The binder covered a mostly loop-built patch on an RNA-binding S4 domain-containing protein from Bacillota. On one side lay a helix-end arginine followed by asparagine, isoleucine and proline; on the other, a loop carried a tryptophan and a lysine among aspartates. The 80-residue minibinder met this surface with its third and fourth helices.

Target sequence: MDRRELLDRTAQDAEERLLLSRVWDKREQCRQRNIPAATDFLSPQEQAAAQRLLNALGMREGYAFSGGYEGAERRRLVFLPDWKDAPDEQEFTAVEARCRSRSSLTHRDFLGSLMALGLTRGKIGDILLTEGGCQVIVEPSVAEHLVQSWDSAGRERLTVAALPSLTALAPQAPVFTEVRDTVASLRLDGVASAGFGVSRGKAAEAIQRGAVQVNHTVCLKPDKPVAAGDVITCRGWGRCVLGSVGSPTRKGRLPIIIQRYS

Starting binder sequence: MDFKEYLKKAGNDYKKGIGLVFVELQKRFLSGEISDEEIFEIFKEMFKYLKKEVNDKEVIKQFEKLAEQMILFMEEVKKQ

Modelled complex:
Amino acid sequence: MDRRELLDRTAQDAEERLLLSRVWDKREQCRQRNIPAATDFLSPQEQAAAQRLLNALGMREGYAFSGGYEGAERRRLVFLPDWKDAPDEQEFTAVEARCRSRSSLTHRDFLGSLMALGLTRGKIGDILLTEGGCQVIVEPSVAEHLVQSWDSAGRERLTVAALPSLTALAPQAPVFTEVRDTVASLRLDGVASAGFGVSRGKAAEAIQRGAVQVNHTVCLKPDKPVAAGDVITCRGWGRCVLGSVGSPTRKGRLPIIIQRYS
Amino acid sequence: MDFKEYLKKAGNDYKKGIGLVFVELQKRFLSGEISDEEIFEIFKEMFKYLKKEVNDKEVIKQFEKLAEQMILFMEEVKKQ
């Protein structure tokens, strides 16, 4: 199957197709030069799309998603030659931005100020809020630019310095509540209904109109089977994760625990 | 080429042994005695050997650095 057919079959829309074309080009760059080649930082949705292409190519190894720390959400896809099995940690660094006093700035405030410096979203990894400001993951050349030029966000002045190592990052634990419920089966509509606290019909309608993603891929099928570990998001309702599935009750219903994120 | 003989020559100093291998690879590449495809296969086999038999992060890092440098060197030679 050629490049065009595979991209057309794998991509869900034109924007995703452009992304997958760039992923394909990086794979070929690595194959031709036999040295590592990496994409820009990808959102979780872009990573899911890239993974679908990698699966369609039959690739089980020779790549890694890396965002500079364990648990990073924004990650670069790094293709690896067969003489290397992991990206170098030194391809990332982080800067810390501090306000004069305790920070009330949001993620959006920091992102907006970074983009005002002329950076694209693909050059910016995770932005980790701290009590005094934030920490931002970037590649080393971007870090130098930020230390020199990034001096404000929102209405606050910033002091920016490179972190001595990525071990100095302080990612906050995600905040969620547990939702306990029982369902007749592990259908997407039933699990989303329980997790978001909406009727099953309302959940099915949202799924059918394309508002719901499973593991960051749009799903239009209310009866799609879901499993423990699946991430379910809906525009307007947020994010939940099917944390566990218990043994059937005497009535044959399945107890579930869902992590609903704030 | 048997890279293990060069590693053996260096005894327990694997970083030195890896250096000896890359010096020999460079020499044979310049003389036309070895192709870049043969060199890539040696890199693959050396990486496997170092991971399995040596399993030392600093030794593996040295190998990876020299492998990348050798590839860039070969690209530059081919341009001329």
């Amino acid at each position: 199957m050629d490049r065009r057919e595979l991209l057309d079959r794998t991509a869900q829309d034109a924007e995703e197709r452009l992304l997958l074309s760039r992923v394909w080009d990086k794979r070929e760059q690595c194959r031709q030069r036999n040295i590592p080649a990496a994409t820009d930082f990808l959102s979780p949705q872009e990573q899911a799309a890239a993974q679908r292409l990698l699966n369609a190519l039959g690739m089980r190894e020779g790549y890694a998603f890396s965002g500079g720390y364990e648990g990073a959400e924004r990650r670069r896809l790094v293709f690896l030659p067969d003489w290397k099995d992991a990206p170098d940690e030194q391809e990332f660094t982080a800067v810390e931005a501090r306000c004069r006093s305790r920070s009330s700035l949001t993620h959006r405030d920091f992102l907006g100020s970074l983009m005002a410096l002329g950076l694209t979203r693909g050059k910016i990894g995770d932005i980790l809020l701290t009590e005094g400001g934030c920490q931002v993951i970037v590649e080393p050349s971007v870090a130098e630019h930020l230390v020199q030029s990034w001096d404000s966000a929102g209405r606050e002045r910033l002091t920016v310095a490179a972190l001595p190592s990525l071990t100095a990052l302080a990612p906050q634990a995600p905040v969620f509540t547990e939702v306990r419920d029982t369902v007749a089966s592990l259908r997407l509509d039933g699990v989303a209904s329980a997790g978001f606290g909406v009727s099953r019909g309302k959940a099915a309608e949202a799924i059918q109109r394309g508002a719901v993603q499973v593991n960051h891929t749009v799903c239009l099928k209310p009866d799609k089977p879901v499993a423990a570990g699946d991430v379910i998001t809906c525009r307007g309702w947020g994010r939940c994760v099917l944390g566990s599935v218990g043994s059937p009750t005497r009535k044959g219903r399945l107890p579930i625990i869902i992590q609903r994120y704030s | 080429m048997d890279f293990k003989e060069y590693l053996k020559k260096a005894g327990n100093d694997y970083k030195k042994g890896i250096g000896l291998v890359f010096v020999e690879l460079q020499k044979r590449f310049l003389s036309g005695e070895i192709s870049d495809e043969e060199i890539f296969e040696i890199f693959k086999e050396m990486f496997k050997y170092l991971k399995k038999e040596v399993n030392d992060k600093e030794v593996i890092k040295q190998f990876e650095k020299l492998a990348e440098q050798m590839i860039l060197f070969m690209e530059e030679v081919k341009k001329q």

All structures were computed, and every verdict on binding came from a prediction rather than a measurement.

## Variant 1: position 75

Changing binder glutamate 75 to glutamine weakened the modelled interaction. On helix 4, Glu75 had formed a salt bridge with target Arg33, which the neutral amide only grazed. Binder Glu68 picked up packing against target Trp83, but apparently this did not make up for letting go of the arginine. The starting design stood.

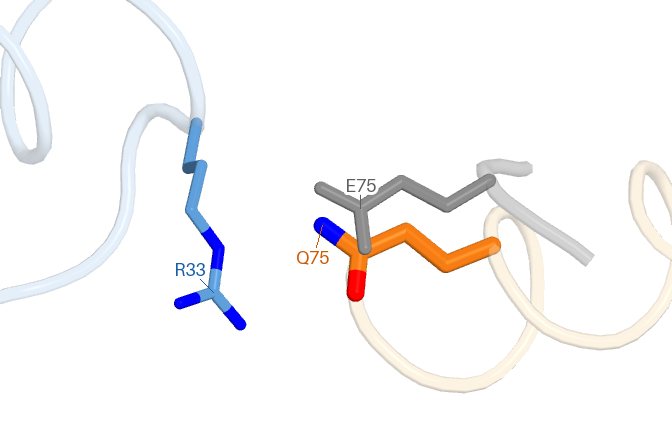
Binder glutamate 75 to glutamine beside Arg33, with the old side chain gray, the new one orange and target residues blue. These views use one predicted model apiece and draw its polar contacts as dashes; the text goes by what most predictions agree on, which may be fewer bonds.

## Variant 2: position 43

Substituting binder phenylalanine 43 to leucine, on helix 3, gave a design that ranked better and was kept. Both side chains packed against target Trp83, and binder Glu68 now did too. The smaller leucine may have let the helices settle more closely around the indole ring.

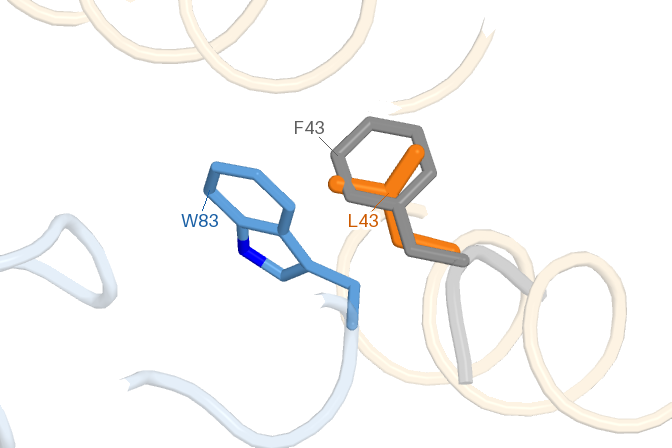
Binder phenylalanine 43 to leucine beside target Trp83.

## Variant 3: position 40

With binder phenylalanine 40 to asparagine, the modelled interaction got stronger, and this became the best design so far. Phe40, on helix 3, had only rested against target Asn34. Asparagine kept that packing and added a hydrogen bond, probably suiting a polar partner better than a hydrocarbon ring had.

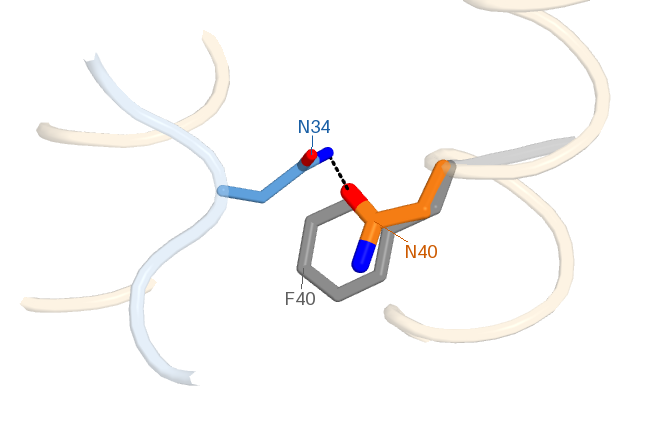
Binder phenylalanine 40 to asparagine beside target Asn34.

## Variant 4: position 71

Shortening binder isoleucine 71 to valine left the ranking about the same, and it was not adopted. From helix 4, Ile71 had touched target Asn34, Ile35 and Trp83. Valine reached only the first two, suggesting that this position's contact with the tryptophan was dispensable.

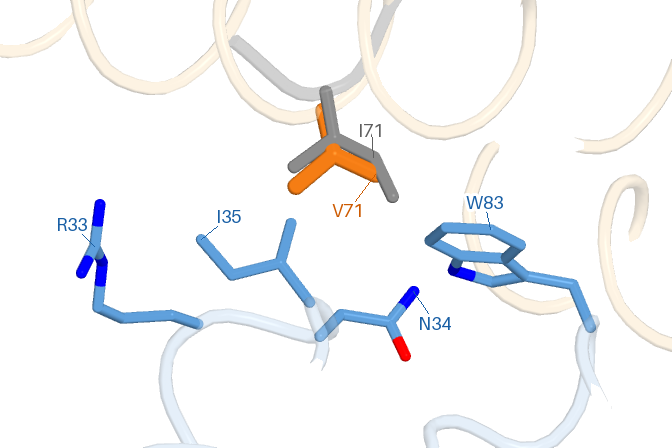
Binder isoleucine 71 to valine among target Arg33, Asn34, Ile35 and Trp83.

## Variant 5: position 40

Lengthening binder asparagine 40 to glutamine made no real difference to the modelled interaction. Glutamine also packed against target Asn34 and hydrogen-bonded to it, so the amide seemed to matter more than its exact reach. Asn40 stayed.

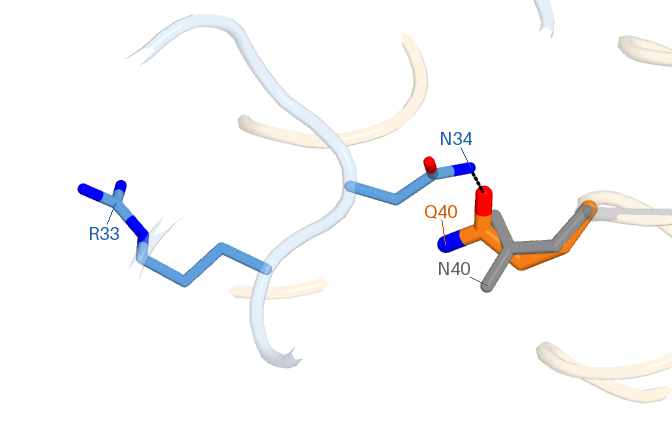
Binder asparagine 40 to glutamine near target Arg33 and Asn34.

## Variant 6: positions 67 and 68

Binder alanine 67 to leucine together with glutamate 68 to tryptophan ranked far worse than the best design so far. Both original helix 4 residues had packed against target Trp83, with Glu68 also near the like-charged target Asp88. The variant could not be placed reliably on the target. Crowding was plausible, but the pair did not show which substitution was responsible.

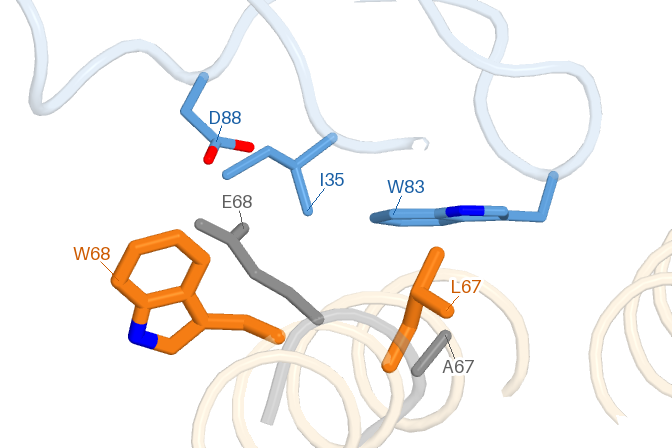
Binder alanine 67 to leucine and glutamate 68 to tryptophan, overlaid on the earlier pose near target Ile35, Trp83 and Asp88.

## Variant 7: positions 67 and 68

Pairing binder alanine 67 to leucine with glutamate 68 to isoleucine made the modelled interaction much weaker. Again no trustworthy arrangement replaced the old packing on target Trp83. Suspicion fell on the shared leucine, although both variants had also lost the glutamate. Neither was carried forward.

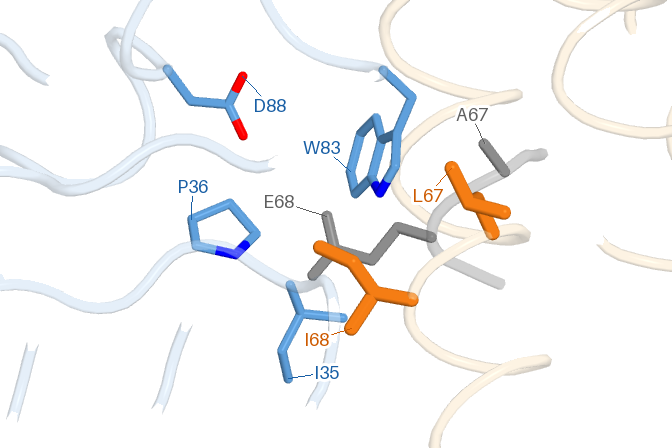
Binder alanine 67 to leucine and glutamate 68 to isoleucine near target Ile35, Pro36, Trp83 and Asp88.

## Variant 8: positions 43 and 64

The combination of binder leucine 43 to glutamate and glutamate 64 to leucine ranked far worse and was dropped. Both positions had packed against target Trp83. Glu64, on helix 4, had also packed against and salt-bridged target Lys84, while lying near Asp85. The new docking was too uncertain to read. Putting a charge into the hydrophobic lining around the tryptophan could have been costly, but the two effects were not separated.

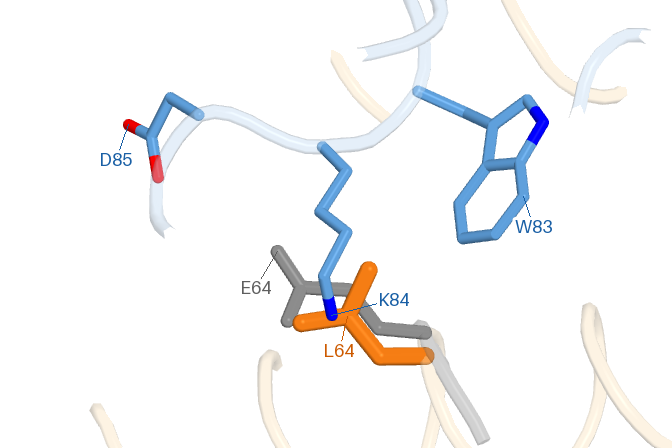
Binder glutamate 64 to leucine, overlaid on the earlier pose beside target Trp83, Lys84 and Asp85.

## Variant 9: positions 47 and 75

When binder phenylalanine 47 to tyrosine was combined with glutamate 75 to alanine, the modelled interaction weakened sharply. On helix 3, tyrosine preserved the packing on target Trp83, Lys84 and Asp85 and added hydrogen bonds to Asp85, including its backbone. However, Ala75 let go of target Arg33, and binder Asn40 stopped packing on target Asn34. Losses on that side may have outweighed the new bonds, though neither substitution was tested alone. Both were discarded.

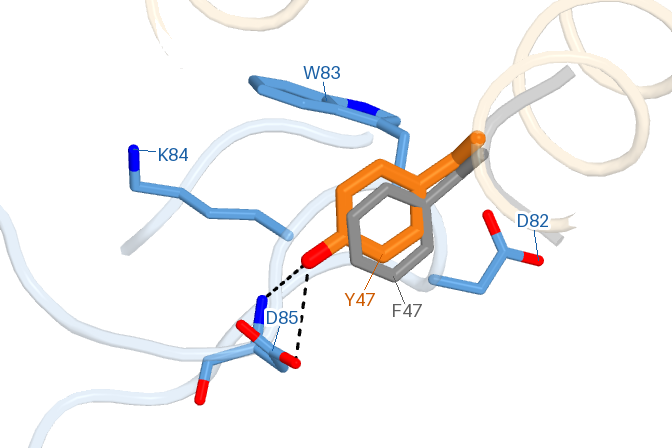
Binder phenylalanine 47 to tyrosine beside target Asp82, Trp83, Lys84 and Asp85.

## Variant 10: position 51

The substitution of binder lysine 51 to asparagine ranked worse. Lys51 had reached from helix 3 to form a salt bridge with target Asp85. The short, neutral asparagine hardly met the aspartate, which likely explained the decline, and lysine was retained.

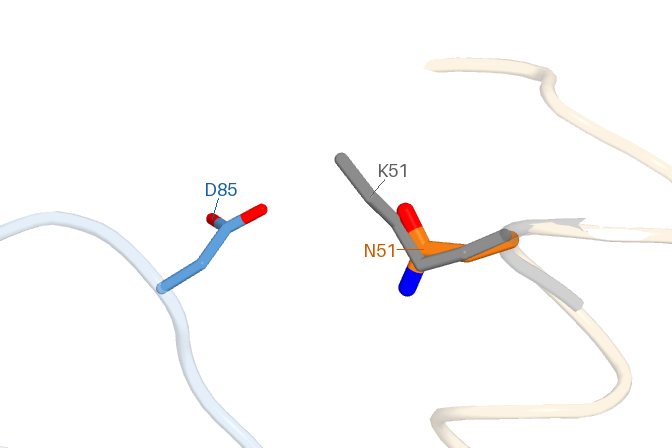
Binder lysine 51 to asparagine beside target Asp85.

## Variant 11: position 47

Binder phenylalanine 47 to histidine gave a weaker modelled interaction and was set aside. The smaller, more polar ring still lay against target Trp83 and Lys84 but lost Asp85, where binder Lys51 added some packing instead. Histidine presumably covered this stretch of loop less well.

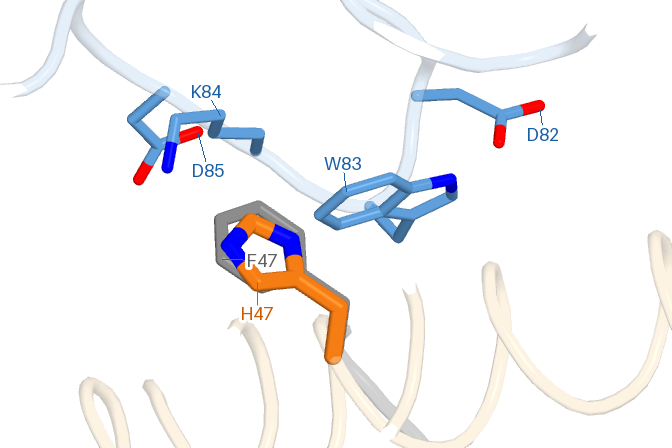
Binder phenylalanine 47 to histidine beside target Asp82, Trp83, Lys84 and Asp85.

## Variant 12: positions 68 and 71

Binder glutamate 68 to tyrosine with isoleucine 71 to serine ranked better, becoming the best design so far. Tyrosine removed a negative charge near target Asp88 and extended the packing from Trp83 to Ile35 and Pro36, bridging both loops. Serine traded the isoleucine's packing for a hydrogen bond to the backbone of target Asn34. Elsewhere, binder Glu75 gained packing on target Arg33, while Glu64 lost its packing on target Lys84. The small serine may have made room for the ring, but the credit belonged to the pair.

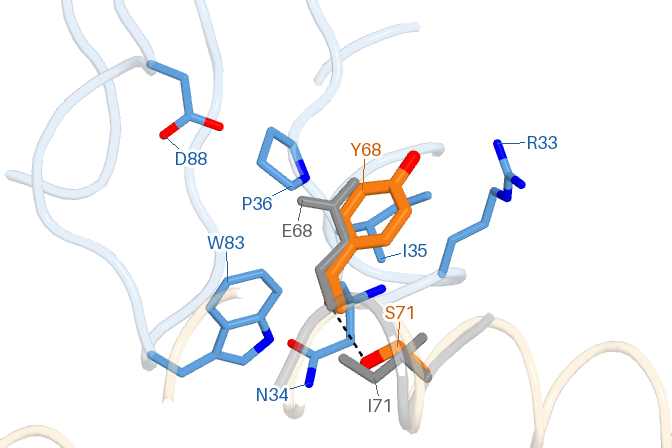
Binder glutamate 68 to tyrosine and isoleucine 71 to serine among target Arg33, Asn34, Ile35, Pro36, Trp83 and Asp88.

## Variant 13: position 75

After binder glutamate 75 to phenylalanine, the modelled interaction was essentially unchanged. The salt bridge to target Arg33 disappeared, but the ring kept the packing, and binder Ser71 gained packing on target Asn34. Aromatic rings often lie well against arginine, so this one may have supplied a contact that glutamine had not. Glu75 remained.

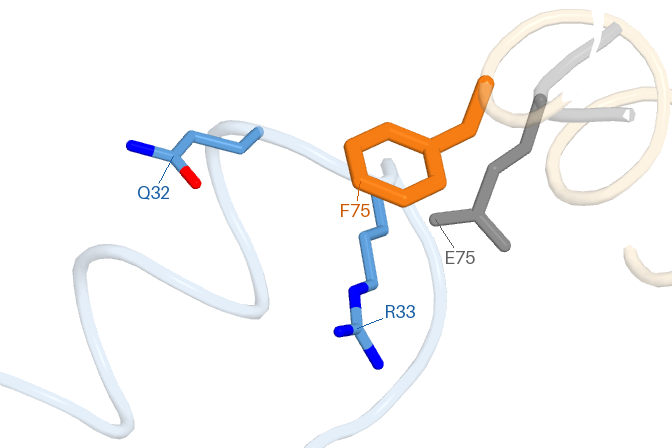
Binder glutamate 75 to phenylalanine near target Gln32 and Arg33.

## Variant 14: positions 64 and 67

A variant carrying binder glutamate 64 to phenylalanine and alanine 67 to tyrosine ranked far worse and went no further. Both original residues had touched target Trp83, and Glu64 had paired with target Lys84. No dependable complex emerged. Two added rings may have overfilled the space around the tryptophan, though neither could be singled out.

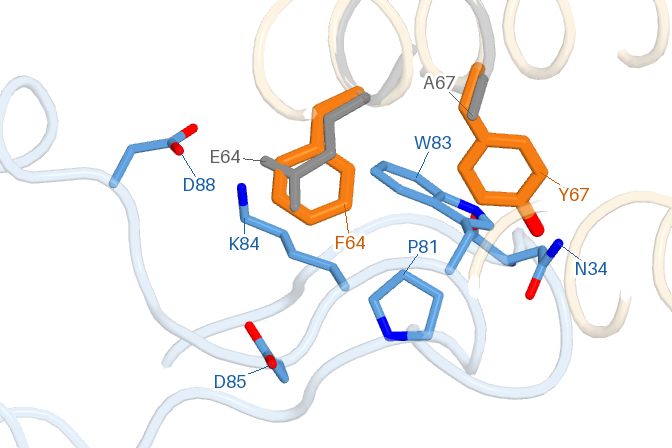
Binder glutamate 64 to phenylalanine and alanine 67 to tyrosine, overlaid on the earlier pose near target Asn34, Pro81, Trp83, Lys84, Asp85 and Asp88.

## Variant 15: position 51

Switching binder lysine 51 to methionine greatly weakened the modelled interaction, so lysine stayed. Methionine is nearly as long but cannot form the salt bridge to target Asp85, and the binder's placement became uncertain. With the asparagine result, this pointed to a need for positive charge, although the contacts did not explain why methionine fared so much worse.

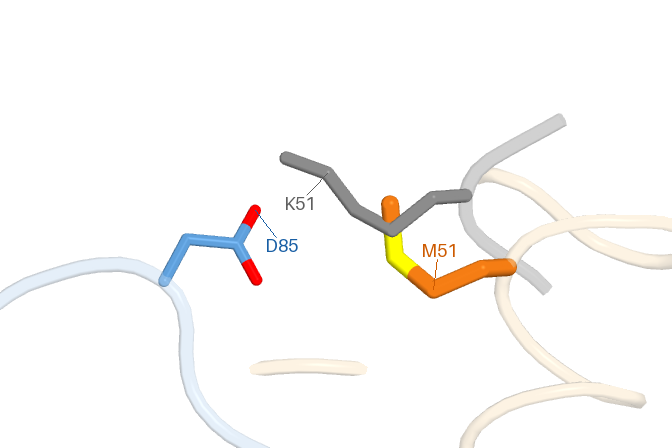
Binder lysine 51 to methionine beside target Asp85.

## Variant 16: position 67

On its own, binder alanine 67 to leucine ranked far worse and was rejected. The alanine's methyl group had sat against target Trp83; with leucine, no convincing pose was found, probably for lack of room. This substitution could thus have accounted for variants 6 and 7, leaving tryptophan and isoleucine at position 68 unjudged.

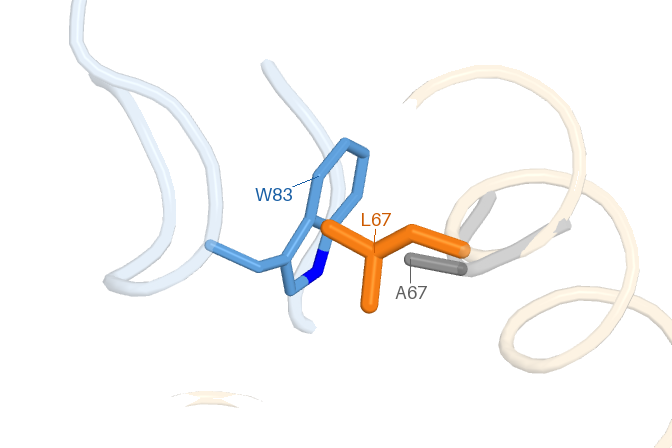
Binder alanine 67 to leucine, overlaid on the earlier pose beside target Trp83.

## Variant 17: position 64

Taking binder glutamate 64 to glutamine left the ranking roughly level, and it was not kept. Glutamine lost the salt bridge to target Lys84 but also shed the like-charge proximity to Asp85 and Asp88. It still packed on target Trp83 and added a hydrogen bond to that residue's backbone. Gains and losses seemingly cancelled.

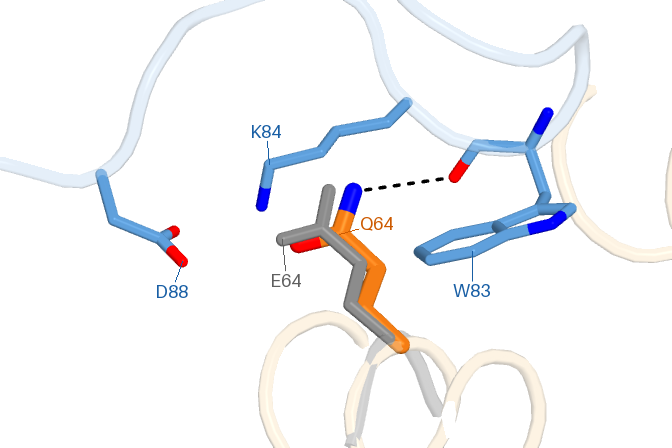
Binder glutamate 64 to glutamine near target Trp83, Lys84 and Asp88.

## What the target favored

The best design overall was variant 12, carrying phenylalanine 40 to asparagine, phenylalanine 43 to leucine, glutamate 68 to tyrosine and isoleucine 71 to serine. It ranked far better than the start, with a confidently predicted interface.

Final binder sequence: MDFKEYLKKAGNDYKKGIGLVFVELQKRFLSGEISDEEINEILKEMFKYLKKEVNDKEVIKQFEKLAYQMSLFMEEVKKQ

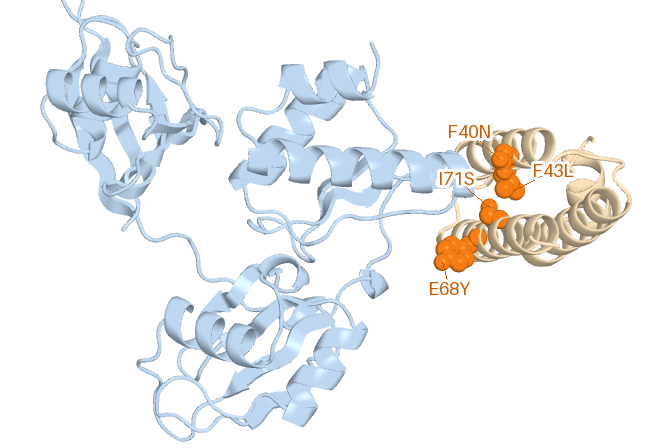
The whole final complex, with the target pale blue, the binder pale orange and side chains that differ from the start as orange spheres.

The predictions favored a close-fitting enclosure for target Trp83, formed by binder Leu43, Phe47, Phe63, Glu64, Ala67 and Tyr68. Leucine beat phenylalanine at 43, phenylalanine beat histidine at 47, and 67 did best kept small. Tyr68, reaching target Ile35 and Pro36, was favored in partnership with Ser71. Binder Phe63, and Lys44 against target Asp82, were never varied.

Around the rim, the predictions favored an amide at binder position 40 for target Asn34, lysine at 51 for Asp85, and glutamate or phenylalanine at 75 for Arg33. Position 64 accepted glutamate or glutamine. They argued against adding bulk at 67, removing the charge at 51 or leaving Arg33 without a partner, and, less certainly because it came in a pair, against an acid at 43.